# Reading a minibinder interface on a bacterial glyoxalase-family protein

The target is a bacterial glyoxalase/bleomycin resistance protein/dioxygenase, possibly a single domain of it. The site spans two helical stretches and neighboring loops and strands.

Target sequence: MLAILGIDHLVFRTTDLPAMLAFYRGVLGCVIERELPEEGLTQLRAGNALIDIVTCDSPLGRLGGGPPQQDGRNVDHICLLIEAMEEQTLLDYLNEQGITTEGFAKRYGAQGFGRSLYINDPEGNVVELKLAKGEP

Starting minibinder, 85 residues: GLLTDAELDALIREFREAALRTGVVRAMARGMLFRFGRRMTPRMKRRFRRAVRRVHREAQRQARARQRARRQARAQGIDPAANRI

Predicted complex (target, then binder):
């Protein structure tokens, strides 16, 4: 029987790597852990997982076919668990960074109920930011 | 080569559409400047940056309007998704 320990990484495909890096690295603070530019791959550290970004017009990206579509996406969203902070502080930060959101709501996730909000990345992927419990 | 004015107009329209759709105005602008900045004169960059500020204000207005509509729908029980998380 398999024992899954978690999601190791996910891979986004993009036609605008600079915008995606400005978002995941610049806004969300994910650090570049590894780059293979000749293959079109950038790997960003997101806690216990990696967020990989592959350029569509690259050796790795071409394996996935055409560019991402605006509609019909199979993945509805991803959720990033972030360190506890005041809700208004996060809202102010996102506004300063030029990112809009409809604000917080109560949502269930892997650590139970908590407060989270949705934003988009430059490819239009929905990213949920969920606040970890502040304790201890 | 440098962009023509018509090409800059088209890029600004493309930028506006994507930025308003996603609400990710500054990251999209940095991507556009990375891809096309060497093909822009200083005047074109100033024009593009003014467009970015205008789009940012518009995106903020749309987000606030959606937030108000969502609060009203939740108070009236019309948006069960907002209450079922």
């Amino acid at each position: 029987m398999l024992a899954i320990l978690g999601i190791d990484h996910l891979v986004f495909r993009t036609t605008d790597l600079p915008a995606m890096l400005a978002f995941y690295r610049g806004v969300l603070g994910c650090v570049i852990e590894r780059e293979l530019p000749e293959e079109g791959l950038t790997q960003l550290r997101a806690g216990n997982a990696l967020i990989d970004i592959v350029t569509c017009d690259s050796p790795l990206g071409r394996l996935g076919g055409g560019p991402p579509q605006q509609d019909g996406r199979n993945v509805d969203h991803i959720c990033l668990l972030i360190e506890a902070m005041e809700e208004q502080t996060l809202l102010d930060y996102l506004n300063e960074q030029g990112i809009t959101t409809e604000g917080f709501a109560k949502r269930y996730g892997a650590q139970g109920f908590g407060r989270s909000l949705y934003i988009n990345d430059p490819e239009g992927n929905v990213v949920e930011l969920k606040l970890a419990k502040g304790e201890p | 080569g440098l962009l023509t004015d018509a090409e800059l107009d088209a890029l600004i329209r493309e930028f506006r559409e994507a930025a308003l759709r996603t609400g990710v105005v500054r990251a999209m602008a940095r991507g556009m400047l990375f891809r096309f900045g060497r093909r822009m004169t200083p005047r074109m960059k100033r024009r593009f940056r003014r467009a970015v500020r205008r789009v940012h204000r518009e995106a903020q207005r749309q987000a606030r309007a959606r937030q108000r509509a969502r609060r009203q729908a939740r108070a009236q029980g019309i948006d069960p998704a907002a209450n079922r998380i």

All structures and binding effects here are computed predictions, not laboratory measurements. Mutations are always in the binder, and each mutant is built from and compared with the reference, the best design so far.

## The loop between helices 1 and 2, and its surroundings

Q: Binder T22 grazes target N120, D121, P122 and G124, V25 shares a backbone hydrogen bond with target G98, and G31 skims target D16, P18 and A19. What do T22N, V25Y and G31N do?

A: The mutant comes out behind in the prediction, with no reliable placement on the target. Larger side chains may crowd a close approach, but no single mutation can be blamed.

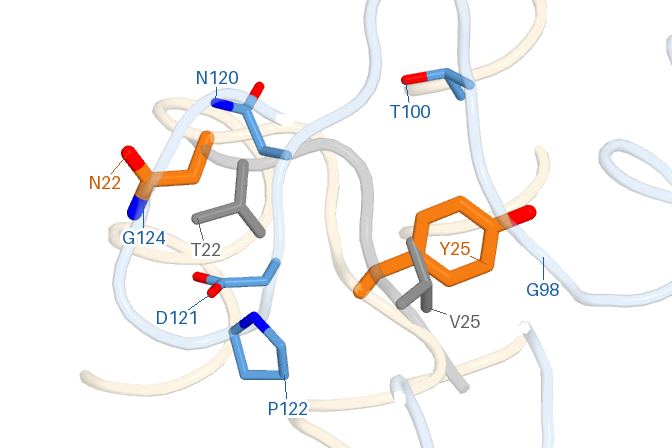
T22N and V25Y are overlaid on the reference pose near target G98, N120 and P122, with old side chains gray, new ones orange and target residues blue. These views use one predicted model apiece and draw its polar contacts as dashes; the text counts only contacts that most of the models share.

Q: Binder V24 rests against target N120, D121 and P122, while Q60 in helix 3 hydrogen-bonds to target N95. How does V24N with Q60L fare?

A: The calculation disfavors it and leaves its position uncertain. Asparagine makes a packing residue polar, and leucine cannot form glutamine's side-chain hydrogen bond. Either could matter.

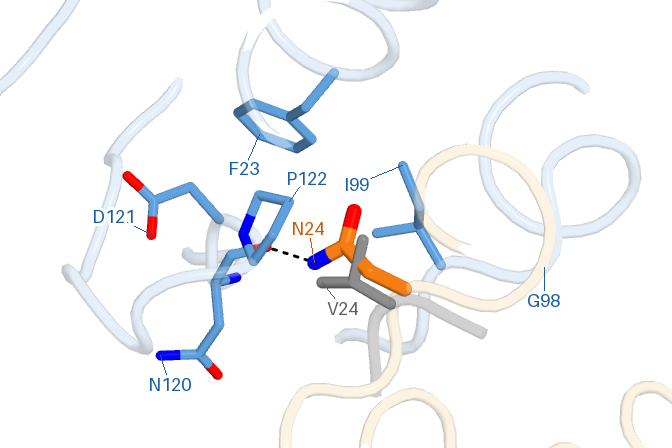
V24N is shown near target F23, N120, D121 and P122.

Q: In binder helix 2, R26 hydrogen-bonds to the target's E96 backbone and lies against its Q97 and G98, while A27 meets target A22 and F23. What if R26N and A27V accompany V24S, at the loop's contact with target N120 to P122?

A: The modelled interface deteriorates, and no dependable arrangement emerges. Serine offers less packing surface, asparagine has less reach than arginine, and valine needs more room than alanine, so all are plausible causes.

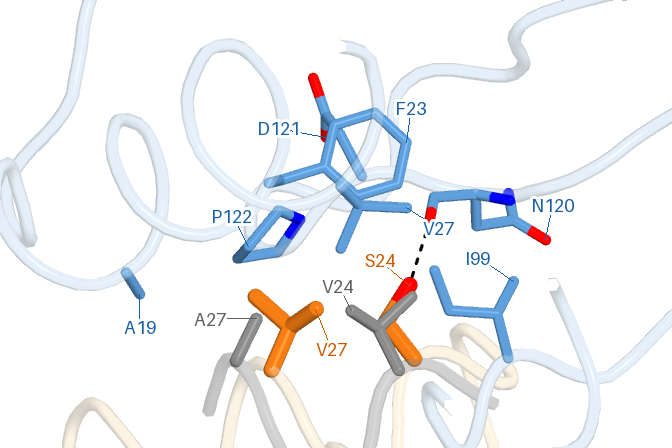
V24S and A27V appear beside target A19, F23, N120 and P122.

Q: V24M lengthens the binder side chain against target N120 to P122, V25A trims the backbone partner of target G98, and A59V enlarges a helix 3 residue that brushes target T100. What follows?

A: Together they are predicted to diminish binding, and the complex is poorly defined. Methionine is still nonpolar, so shape may matter at position 24, although the other mutations cloud that inference.

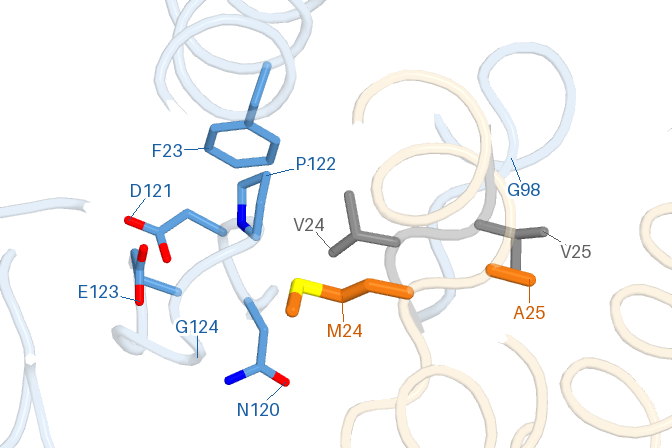
V24M and V25A are overlaid on the reference pose near target G98, N120 and P122.

Q: Binder V25 pairs with the backbone of target G98, and F34, farther along helix 2, lies on target P18. What is the effect of V25L with F34G?

A: This pair falls behind in the prediction and has no clear docking position. Glycine removes the side chain that meets the proline and tends to loosen helices, a reasonable explanation that does not clear leucine.

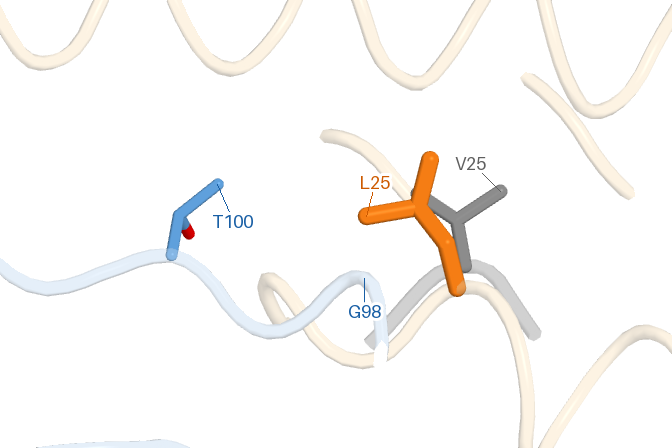
V25L is shown with target G98 and T100.

## The helical faces and the tail

Q: Binder M28 leans on target P122, while A63 sits against target T100 and A59 just reaches it. How do M28D, A59T and A63T compare with the reference?

A: They are disfavored by the calculation, which yields no trustworthy contacts. A charge beside the nonpolar proline may be costly, and the branched threonines may suit helix 3 less well than alanines.

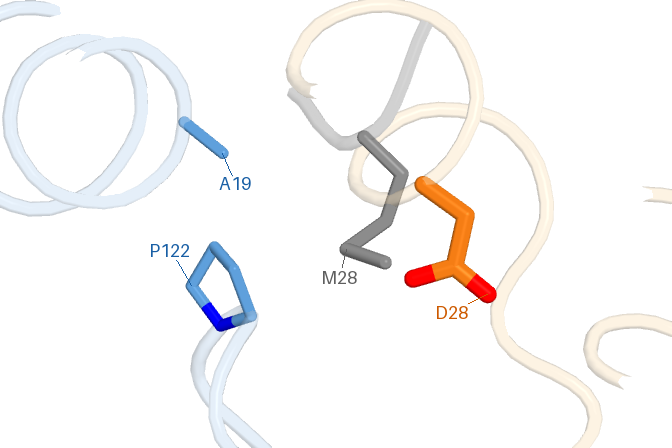
M28D is overlaid on the reference pose beside target A19 and P122.

Q: Binder R30 contacts target A22, and Q67 in helix 3 lightly touches target E102. What happens with R30E and Q67R?

A: The mutant is predicted to diminish binding and cannot be placed reliably. Arginine near a glutamate looks attractive on paper, so the contacts do not explain this result.

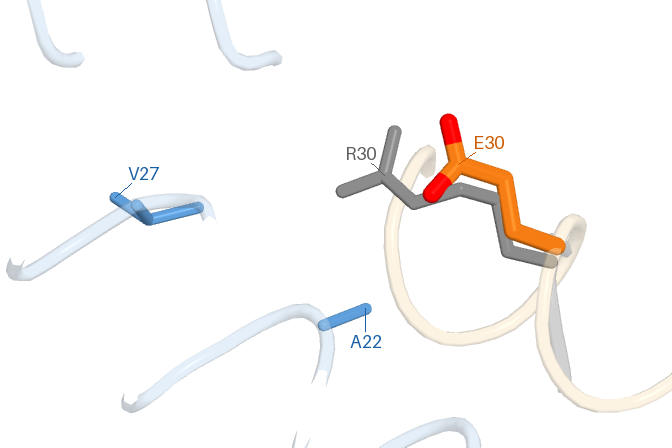
R30E appears near the target's A22 and V27.

Q: Neither A18 in binder helix 1 nor A81 in its tail has a steady target contact. What do A18R and A81D change?

A: The modelled interface improves, and this mutant becomes the reference. R18 forms a salt bridge with target D16, and D81 grazes target A105 and R107. The binder's T22 backbone gains a hydrogen bond to target N120, and its Q67 gains one to the backbone of target E102. Complementary charges at the rim probably help, though their shares cannot be separated.

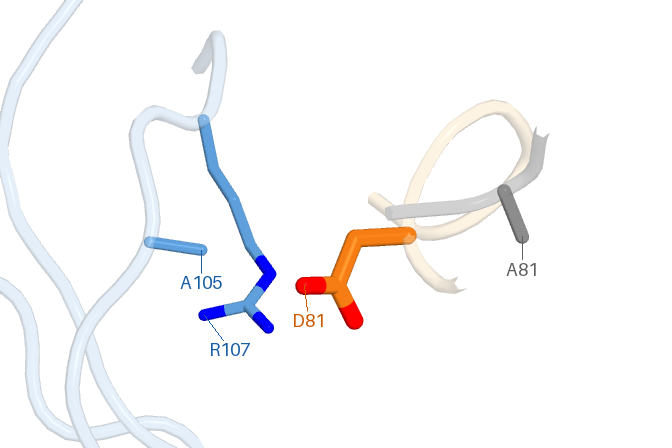
A81D is shown beside target A105 and R107.

Q: Binder A27 nestles against target A22 and F23, A59 skims target T100, and R84 in the tail rests on target Y118. Where do A27V, A59L and R84E leave the design?

A: It comes out far behind in the prediction, without a credible bound arrangement. Crowding at position 27 would fit both A27V mutants, but the bulkier leucine and reversed tail charge could also contribute.

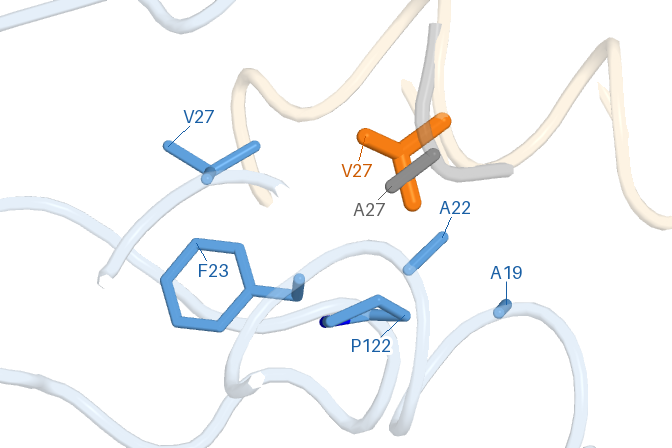
A27V is shown among target A19, A22, F23 and P122.

Q: Binder R21 in helix 1 touches target Q70. Binder R70 in helix 3 lies against target E102, near the like charge of target R107. What results from R21L and R70K?

A: The calculation disfavors the pair. L21 still touches target Q70 and K70 forms a salt bridge with target E102, but binder Q67 loses its hydrogen bond and packing with that glutamate. Those losses may outweigh the salt bridge.

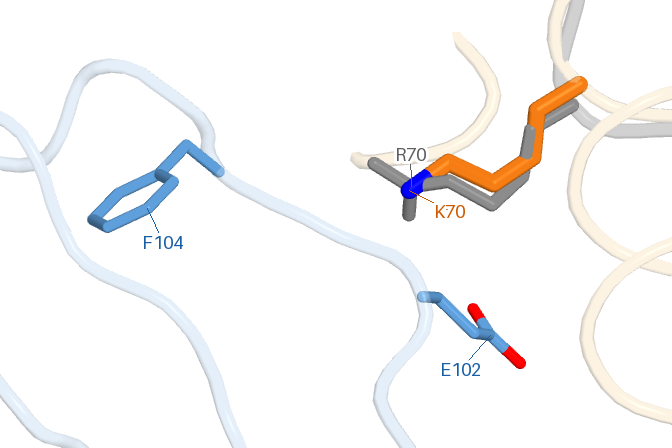
R70K appears with target E102 and F104.

Q: On binder helix 2, A27 faces target A22 and F23, and G31 passes close to target D16, P18 and A19. How do A27S and G31F fare?

A: The modelled interface deteriorates sharply, leaving the binder's position unresolved. A phenyl ring may not fit where glycine sits, and serine brings a hydroxyl to a nonpolar patch.

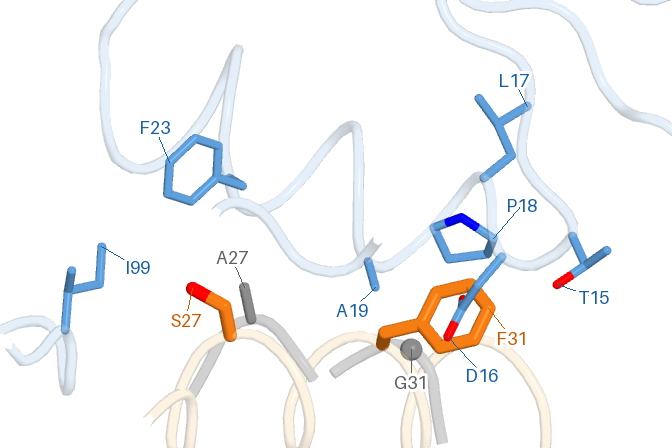
A27S and G31F are overlaid on the reference pose near target D16, P18, A19 and F23.

Q: Binder G31 makes only glancing contact with target D16, P18 and A19, as A59 does with target T100. What about G31V with A59I?

A: These mutations are predicted to diminish binding greatly, and no convincing complex forms. Light contact need not mean spare room: one or both small residues may let the helices approach the target closely.

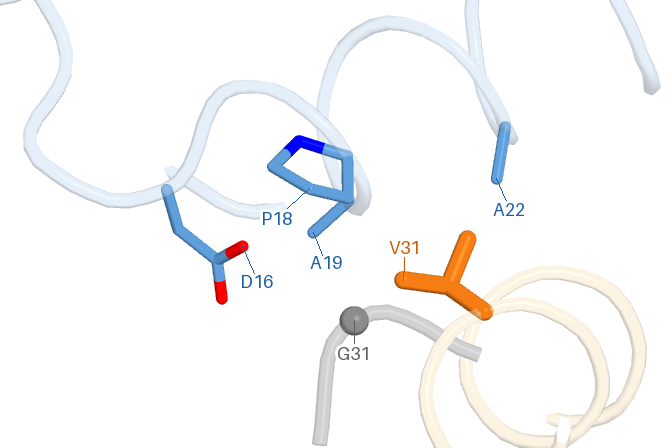
G31V is shown near target D16, P18, A19 and A22.

Q: Binder R26 hydrogen-bonds to the target's E96 backbone and lies along its Q97 and G98, while R30 meets target A22. What do R26Y and R30E do?

A: They come out ahead in the prediction, and both enter the reference. Y26 keeps the packing without the hydrogen bond, and E30 still meets target A22. Binder Q67 shifts its hydrogen bond from the backbone of target E102 to that of T101, and binder R21 loses contact with target Q70.

A flat ring may suit the surface around the target's glycine, and reducing the binder's abundant positive charge may help. R30E has now appeared in both a favored and a disfavored mutant, so its own effect remains unknown.

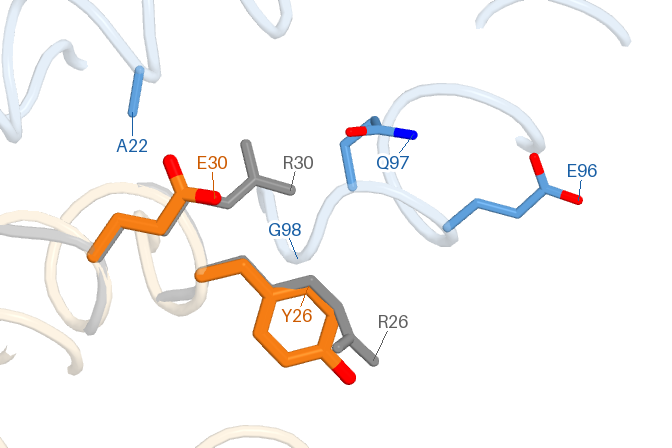
R26Y and R30E appear with target A22, E96, Q97 and G98.

Q: Binder A27 fits against target A22 and F23, and R66 in helix 3 makes both packing contact and a salt bridge with target E102. What follows from A27I and R66G?

A: The calculation strongly disfavors them and finds no reliable binding position. Isoleucine may overfill the alanine's space, while glycine gives up the salt bridge and may weaken the helix.

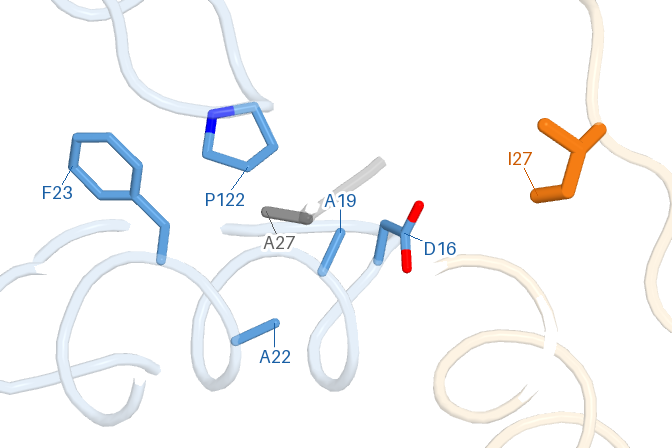
A27I is overlaid on the reference pose near target A19, A22 and F23.

## Around the target's N120 to P122 segment

Q: In binder helix 1, R18 forms a salt bridge with target D16, and the T22 backbone hydrogen-bonds to target N120. How do R18H and T22D compare?

A: The mutant is about level in the prediction, so the reference stays. H18 has no steady contact, while D22 keeps the backbone bond and adds packing against target N120. Binder V25 and Q60 gain packing against target G98 and N95, respectively. These gains may offset the lost salt bridge, or that bridge may contribute little.

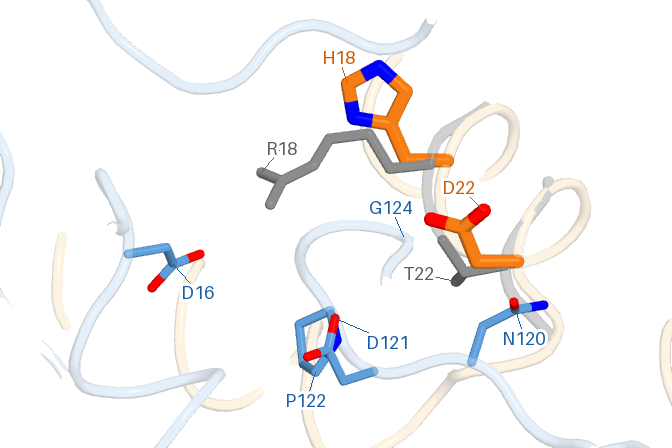
T22D and R18H are shown with target D16, N120 and P122.

Q: Binder V24 lies against target N120, D121 and P122, and Q67 hydrogen-bonds to the backbone of target T101. What is the effect of V24N with Q67R?

A: The modelled interface deteriorates. N24 hydrogen-bonds to the target's N120 backbone but packs only against its P122, and R67 trades the glutamine's hydrogen bond for contact with target E102. Binder T22 swaps its backbone bond to target N120 for packing, while the binder's G23 backbone gains a bond to target T100. Both mutations also occur in earlier disfavored mutants, suggesting that valine, glutamine or both suit these positions better.

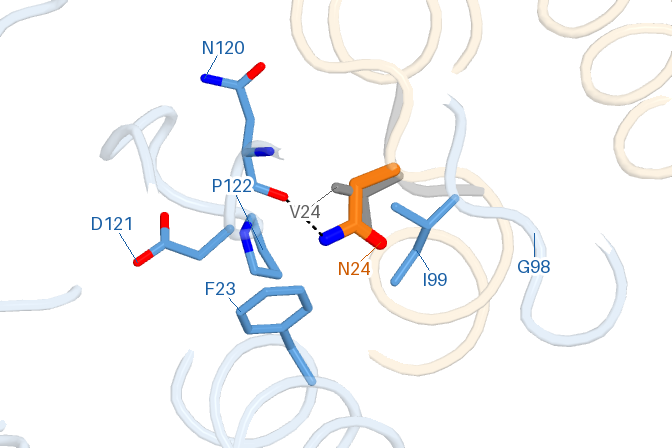
V24N appears among target F23, I99, N120, D121 and P122.

Q: Binder M28 rests on target P122, F34 rests on target P18, and H56 in helix 3 grazes target N95 and G98. What do M28N, F34E and H56N bring?

A: They are predicted to boost binding and are all carried forward. N28 and E34 keep the proline contacts, and N56 just reaches target G98. Binder R18 exchanges its salt bridge with target D16 for a hydrogen bond to the backbone of target P122. Binder R21 regains target Q70, and binder R70 forms a salt bridge with target E102. The prolines apparently do not require large nonpolar partners, and the benefit may come from small adjustments across the interface.

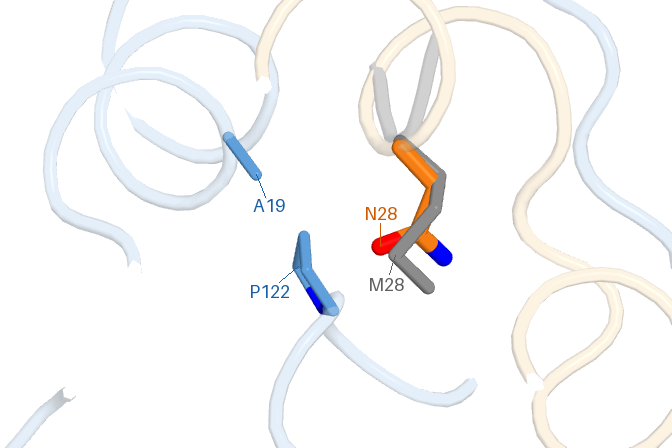
M28N is shown beside target A19 and P122.

## The whole interface

The best design carries A18R, R26Y, M28N, R30E, F34E, H56N and A81D. It comes out far ahead of the start in the prediction, with a confidently modelled interface.

Final sequence: GLLTDAELDALIREFRERALRTGVVYANAEGMLERFGRRMTPRMKRRFRRAVRRVNREAQRQARARQRARRQARAQGIDPDANRI

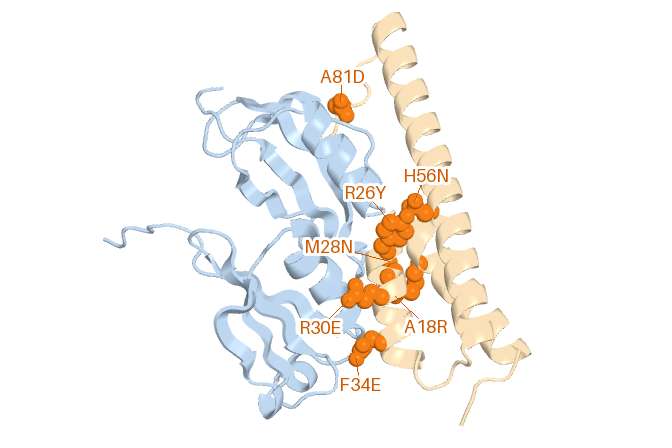
The final complex shows the target in pale blue and the binder in pale orange, with side chains that differ from the start as orange spheres.

The predictions favor a close central fit. The backbones of binder G23 and V25 pair with target T100 and G98, the binder's T22 backbone bonds to target N120, and compact, nonpolar V24 lies against target N120 and D121. Small binder residues accompany them: alanine at 27 against target A22 and F23, glycine at 31, and alanines at 59 and 63 near target T100.

Around this center, the favored binder has tyrosine at 26 against target Q97 and G98 and accepts polar side chains at 28, 30 and 34. Its Q60 and Q67 hydrogen-bond to target N95 and T101, and its R18 and R21 to target P122 and Q70. Charges are matched at the rim: binder R66 and R70 with target E102, binder R35 with target D16, and binder D81 with target R107. The tail ends against target Y118.

Because every mutant combines changes, advice on single positions remains an inference. The calculations argue against added bulk at binder positions 27, 31 and 59, replacing the valines at 24 and 25, arginine at 67, and glycine at the helical contacts 34 and 66.